# Nanobody design against an Ig-like domain-containing protein from Percomorphaceae

Target sequence: MAAPGDDVILPCQLEPREDVRDKTVEWSKPDLKPDPSDRLSRVGYVHLYRDKQEVPDMKIPAYAQRTALFTDALKEGNISLKIVNVTLADTGRYRCYVPKLDCYSIVELVVGDDALRK

Starting nanobody, numbered sequentially: QVQLVESGGGLAKPGGSLRLSCVATGTIDRIADVGWYRQAPGKDRELVAEIRDSGSLNYADSVKGRFTISRDDAKNAVYLQMSDLKSEDTAVYYCNIEVLLYLDGYRSFRNYWGQGTRVTVSS

The two are predicted to dock like this:
């Protein structure tokens, strides 16, 4: 569990370790659905890494400038995601995915006000 | 659903030529990165040639000047022209085609691999 305003790391480590610096890495929210009143609407990425850099123009706007991979760790297959300044709206399931390798994991983030539970 | 059909492999003599083809079929919004890989017996699969979505071309050093990758987006096809073949080019060749799909409102890149086509170069 994280508190609003925290920076968090969503862990994702490929097994076996594999260099992904030249591959596409996708972070998404698998439960997020398009606007039911506009079926042509597309849900973007939480984070997209492609061509050795972040691709920000395909991101969900709420995650703009709030996410990063650990670039030095990509050579070892560590595709963990940092999300800065989390809010209650960031709660949910996240999917890390490497299309070339067809592998993924699901990571759940819970953001809550722990002071109210006390 | 996307399927890749590879063709053009077979036997060649040293100094000979072959042309590999790979055609993607199915519902495809857009083709992005494309490439050819090979795997010789007892070795890991290695990149031979690729065209990135950006337009960048990459070739393995061992094939530079001998092989040429090309694409035809109208046919969803990727080709590898292999010239001046050597015994060390003997391998199973795989195409990989990356597509951008919009499924259930979600966008995602998906990579598809061909079944492999065998190239044997023997004297």

Nothing was measured in the lab; every structure and outcome here is a computed prediction.

## The loops facing target Arg50 and Val43

The first mutant combined Asp53Lys in the binder's CDR2 with Tyr106Ile in CDR3. Asp53 had formed a salt bridge with target Arg50, and Tyr106 had rested against target Val43. The modelled interface deteriorated sharply, leaving no reliable pose. A lysine facing an arginine could turn attraction into repulsion, although the two changes were not separated.

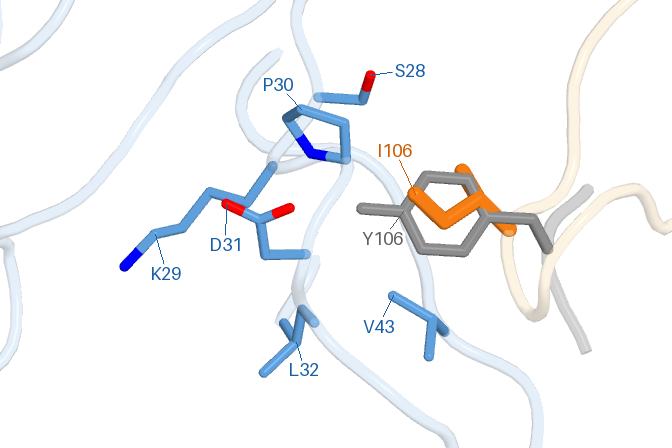
Tyr106Ile near target Leu32 and Val43, with the old side chain gray, the new one orange and target residues blue. These views use one predicted model apiece and draw its polar contacts as dashes; only those that persist from model to model count as bonds in the text.

Phe109Leu and Asn111Gln came next, both in CDR3. Phe109 had packed against target Leu48, Arg50 and Pro99, its backbone hydrogen-bonded to Glu26. Asn111 had lain against target Pro99 and Lys100, bonding to the latter's backbone. The pair was strongly disfavored by the calculation, and the binder could not be placed with confidence. Leucine may have covered too little surface, or glutamine may have been too long.

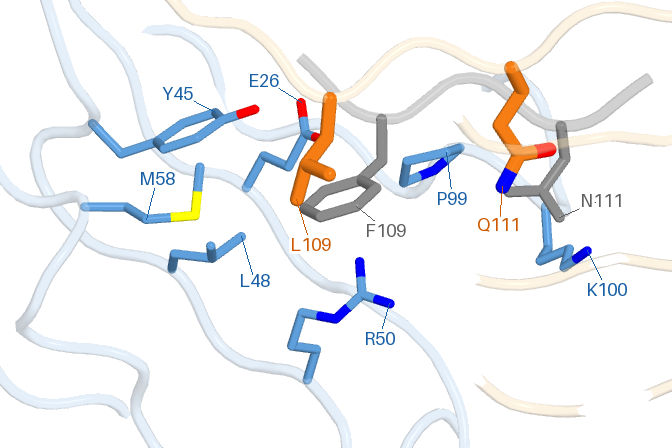
Phe109Leu and Asn111Gln beside target Leu48, Arg50, Pro99 and Lys100.

Ala32Gln in CDR1 was paired with Glu98Tyr in CDR3. Ala32 had only grazed target Arg50, whereas Glu98 had made a salt bridge to it and a hydrogen bond to target Thr24. A large predicted loss followed, with no dependable pose. Replacing an acid beside Arg50 with a bulky neutral ring was a plausible cause, though the glutamine could have contributed.

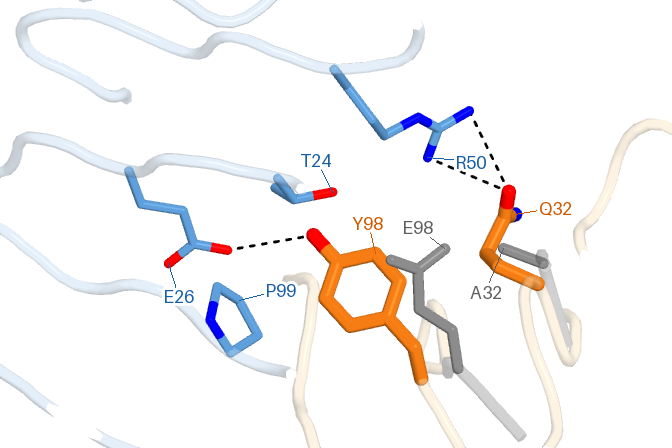
Glu98Tyr and Ala32Gln near target Thr24, Glu26 and Arg50.

Another mutant carried Leu100Tyr, Arg107Phe and Phe109Leu, all in CDR3. Leu100 had brushed target Tyr45 and Met58, Arg107 had packed against both, and Phe109 had covered target Leu48, Arg50 and Pro99. The combination was predicted to be very harmful and gave no trustworthy arrangement. Leucine at 109 was again a suspect, as was crowding from the new rings.

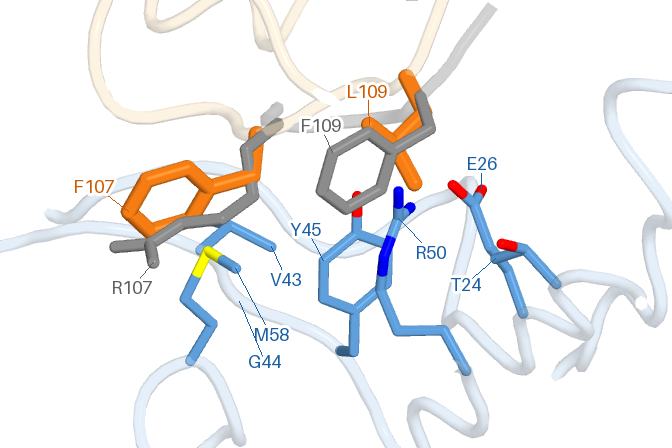
Phe109Leu and Arg107Phe near target Tyr45, Arg50 and Met58.

Asp53Tyr, Leu100Glu and Asn111Lys then replaced the binder residues that had paired with target Arg50, skimmed Tyr45 and Met58, and met Pro99 and Lys100, respectively. The modelled interface deteriorated badly, and its geometry became uncertain. Losing the acid beside Arg50 and bringing a positive charge toward Lys100 were both possible reasons. The starting design remained the incumbent.

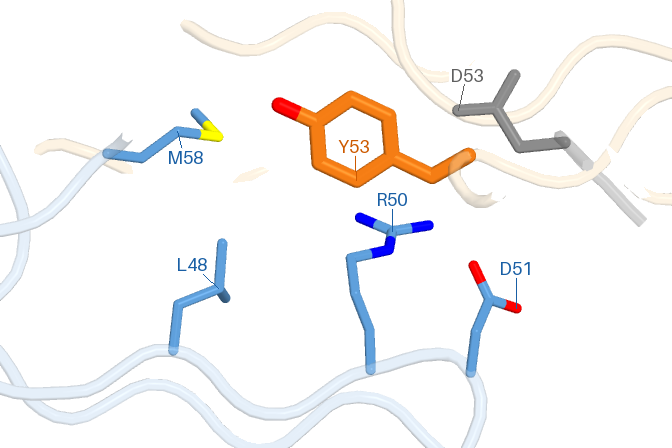
Asp53Tyr beside target Arg50 and Asp51.

## CDR3 along target Val43, Tyr45 and Lys100

The next mutant brought together Arg52Lys in CDR2 with Tyr106Asn and Arg107Pro in CDR3. Arg52 had made a salt bridge with target Asp51 and a hydrogen bond to the backbone of Asp22. Tyr106 had touched target Val43, and Arg107 target Tyr45 and Met58. The modelled interface improved, and this mutant became the incumbent.

Binder Lys52 kept the salt bridge but lost the backbone bond. Asn106 stayed against target Val43 and gained a hydrogen bond to the backbone of Leu32, while Pro107 lay along target Val43, Gly44 and Tyr45. Elsewhere, binder Asn96 gained a hydrogen bond to target Lys100, and Asn111 lost its bond to that residue's backbone. Proline restricts backbone motion and may have steadied the loop, but no change could be credited alone.

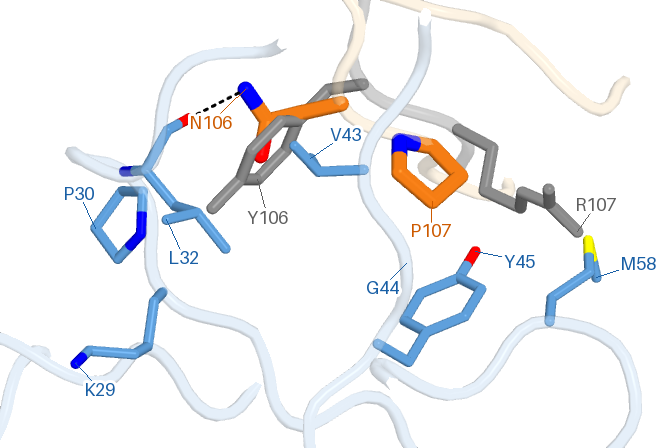
Arg107Pro and Tyr106Asn near target Leu32, Val43, Gly44 and Tyr45.

Asn111Asp was tried by itself. In the incumbent, Asn111 had packed on target Pro99 and Lys100 and hydrogen-bonded to the lysine. The change was predicted to be harmless but no help, and was not kept. Asp111 retained the packing and engaged Lys100 through a salt bridge and a hydrogen bond to its backbone. Binder Asp53 lost its bridge to target Arg50, however, perhaps cancelling any benefit.

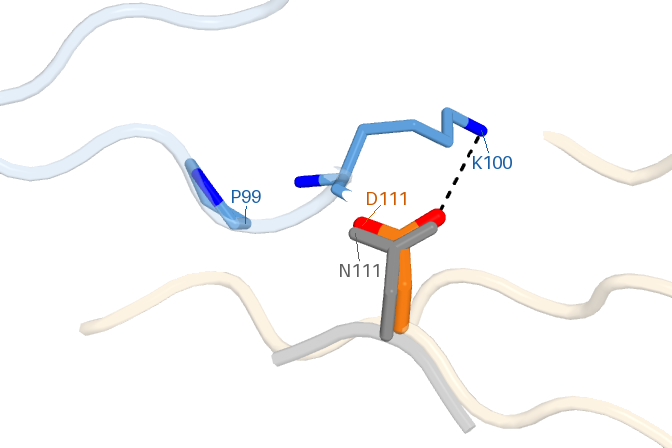
Asn111Asp beside target Pro99 and Lys100.

Asp53Tyr returned with Gly105Asp and Arg110Lys. Asp53 had paired with target Arg50, Gly105 had shared a main-chain hydrogen bond with target Val43, and Arg110 had packed on target Tyr97, near the similarly charged Arg95. The calculation heavily disfavored this mutant and found no convincing pose. Every mutant lacking Asp53 had now fared poorly, though always with other changes present.

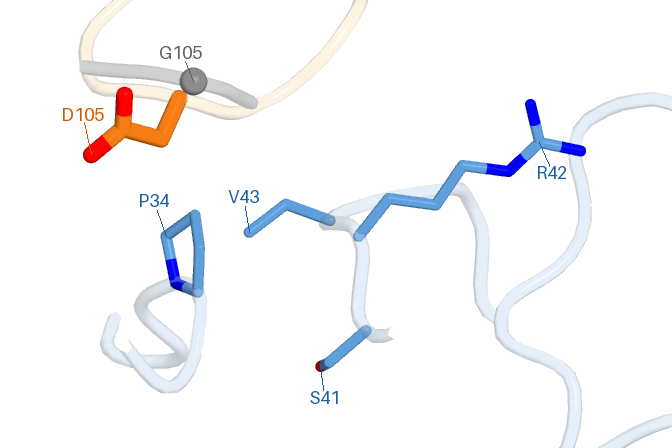
Gly105Asp near target Pro34, Arg42 and Val43.

Gly105Ala added just a methyl group to the residue whose backbone had bonded to target Val43. The modelled interface scored about as before, so glycine stayed. Ala105 preserved the bond and touched target Pro34. A main-chain bond needs no particular side chain, and there was apparently room for a small one.

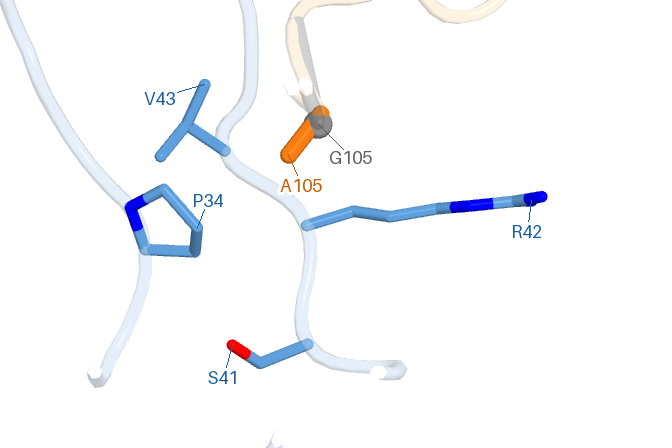
Gly105Ala near target Pro34 and Val43.

Phe109Ile altered a residue that, in the incumbent, had packed against target Tyr45, Leu48, Arg50, Met58 and Pro99 and bonded through its backbone to Glu26. This single change brought a large predicted loss, with no credible pose. Isoleucine is hydrophobic too, so the site probably needed the size and flat face of the ring. That reading also fitted both leucine mutants.

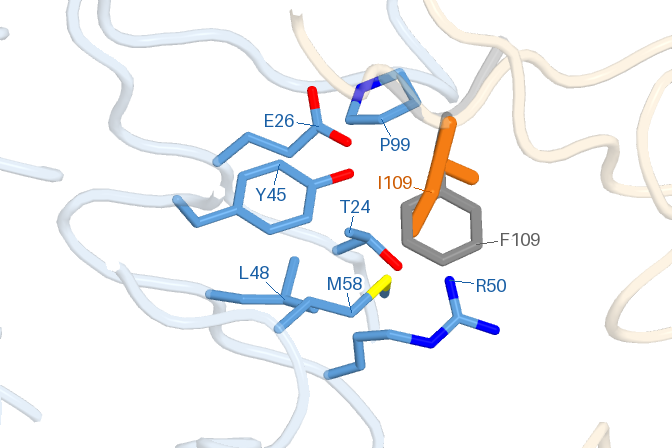
Phe109Ile among target Tyr45, Leu48, Arg50, Met58 and Pro99.

## CDR2 and CDR1 near target Asp51 and Asp22

Ser56Arg changed a CDR2 residue that had made no consistent contact with the target. It was predicted to be helpful and entered the incumbent. Arg56 formed a salt bridge with target Asp51, despite lying near the target's positive Lys52. The binder's own Lys52 gave up its bridge to Asp51, packed against it instead, and bonded to the backbone of target Asp22.

Binder Ser54 also gained a hydrogen bond to Asp51, binder Asp33 no longer sat close to that like charge, and Asn106 lost its bond to target Leu32. The gain probably came from a long, positive side chain reaching an acid that serine could not.

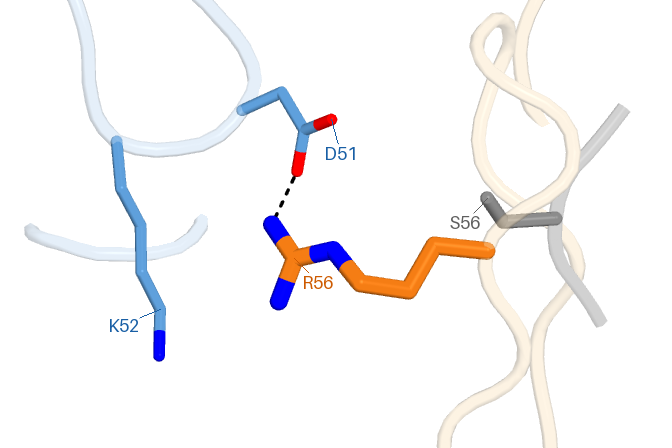
Ser56Arg beside target Asp51 and Lys52.

Ile31Leu and Val34Met followed in CDR1, where neither original residue had touched the target consistently. The result was a predicted gain, and both were carried forward. The new side chains made no steady contact either, so any effect was presumably indirect, perhaps through loop packing.

Binder Lys52 left target Asp51 and formed a salt bridge with Asp22, to which binder Asn58 now hydrogen-bonded. Less favorably, binder Arg30 approached target Arg50, and Asn111 lost its hydrogen bond to target Lys100. The contacts did not reveal which change mattered.

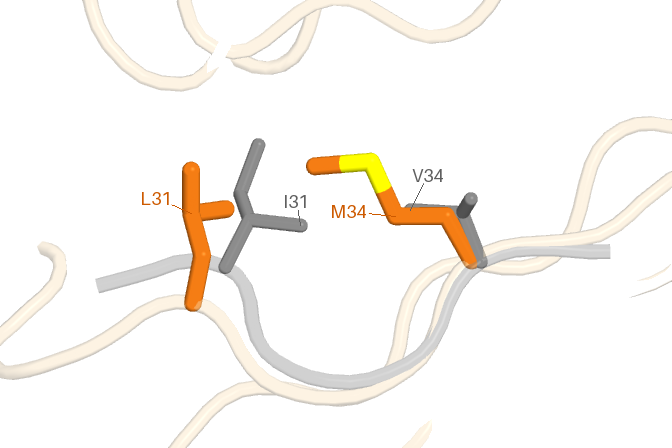
Ile31Leu and Val34Met, with no target residue close enough to draw.

## The binder around target Lys100

Tyr102Asn was combined with Asn111Asp in CDR3. Tyr102 had leaned on target Arg42, and Asn111 on target Pro99 and Lys100. The calculation was indifferent, and the incumbent stood. Asn102 scarcely reached Arg42, while Asp111 added a salt bridge to Lys100. Binder Tyr37 lost its hydrogen bond to that lysine, Pro107 slipped off target Gly44, and Arg30 moved away from target Arg50. Gains and losses may have balanced.

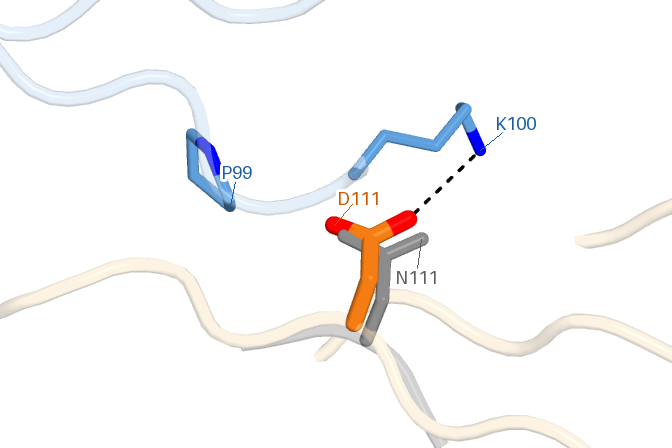
Asn111Asp next to target Pro99 and Lys100.

Ala32Leu, Asn58Leu and Asn96Ile placed larger or more hydrophobic side chains in each of the loops. Ala32 had been marginally in touch with target Arg50, Asn58 had hydrogen-bonded to target Asp22, and Asn96 had packed against and bonded to target Lys100. The modelled interface deteriorated severely, without a reliable pose. These side chains cannot hydrogen-bond and may have left target charges without partners.

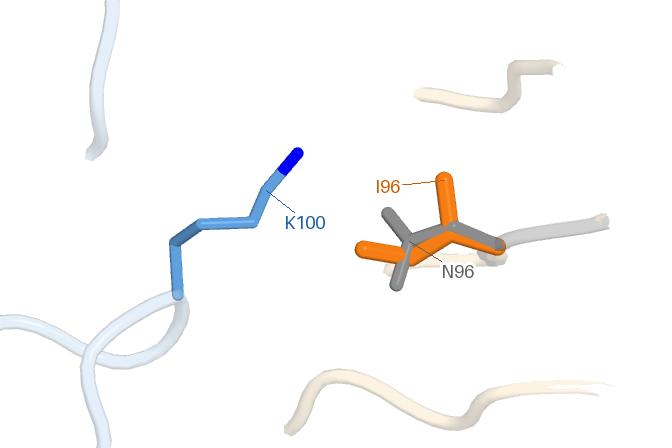
Asn96Ile near target Lys100, overlaid on the incumbent's pose.

Asn111Asp was then tested alone on this incumbent, where Asn111 had simply packed against target Pro99 and Lys100. It was predicted to be neutral and was set aside. The salt bridge to Lys100 appeared again, but binder Tyr37 lost its bond to that residue, and binder Lys52 and Asn58 lost their salt bridge and hydrogen bond to target Asp22. Each time, this extra charge pair had coincided with losses elsewhere.

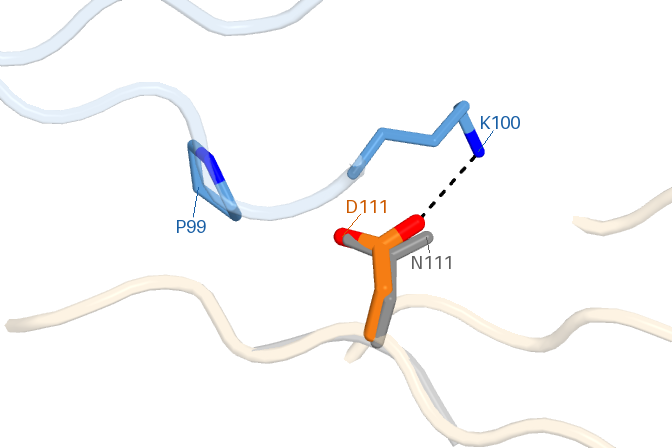
Asn111Asp against target Pro99 and Lys100.

## The whole interface

The best design carried Ile31Leu, Val34Met, Arg52Lys, Ser56Arg, Tyr106Asn and Arg107Pro. Its interface was confidently modelled and strongly favored over that of the start.

Final sequence: QVQLVESGGGLAKPGGSLRLSCVATGTIDRLADMGWYRQAPGKDRELVAEIKDSGRLNYADSVKGRFTISRDDAKNAVYLQMSDLKSEDTAVYYCNIEVLLYLDGNPSFRNYWGQGTRVTVSS

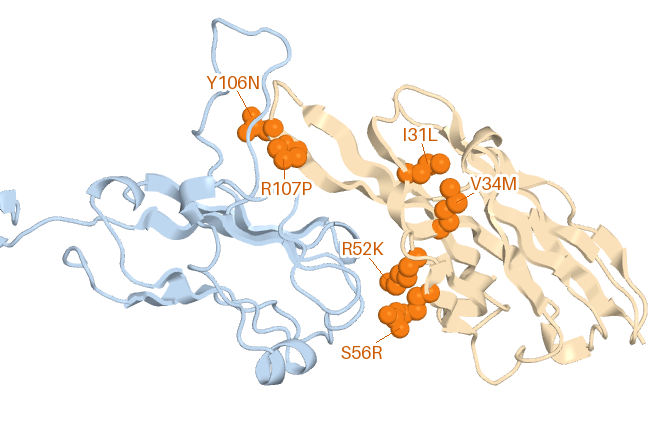
The final complex, with the target pale blue, the binder pale orange and changed side chains as orange spheres.

The predictions favored an aromatic ring at binder position 109, spread over target Tyr45, Leu48, Arg50, Met58 and Pro99. Around it they favored complementary charges: binder Asp33, Asp53 and Glu98 toward target Arg50, and binder Lys52 and Arg56 toward target Asp22 and Asp51. Single changes supported Phe109 and Arg56 directly, while the case for the others rested on contacts and combined mutants.

The favored design also ran a small residue at 105, followed by Asn106 and Pro107, along target Val43 to Tyr45. It offered polar partners to the target through binder Asn58 at Asp22, and Tyr37 and Asn96 at Lys100. The calculations argued against an aliphatic residue at 109 and, less directly, against removing the acids around Arg50 or making those polar partners hydrophobic. An added salt bridge from position 111 brought no predicted advantage.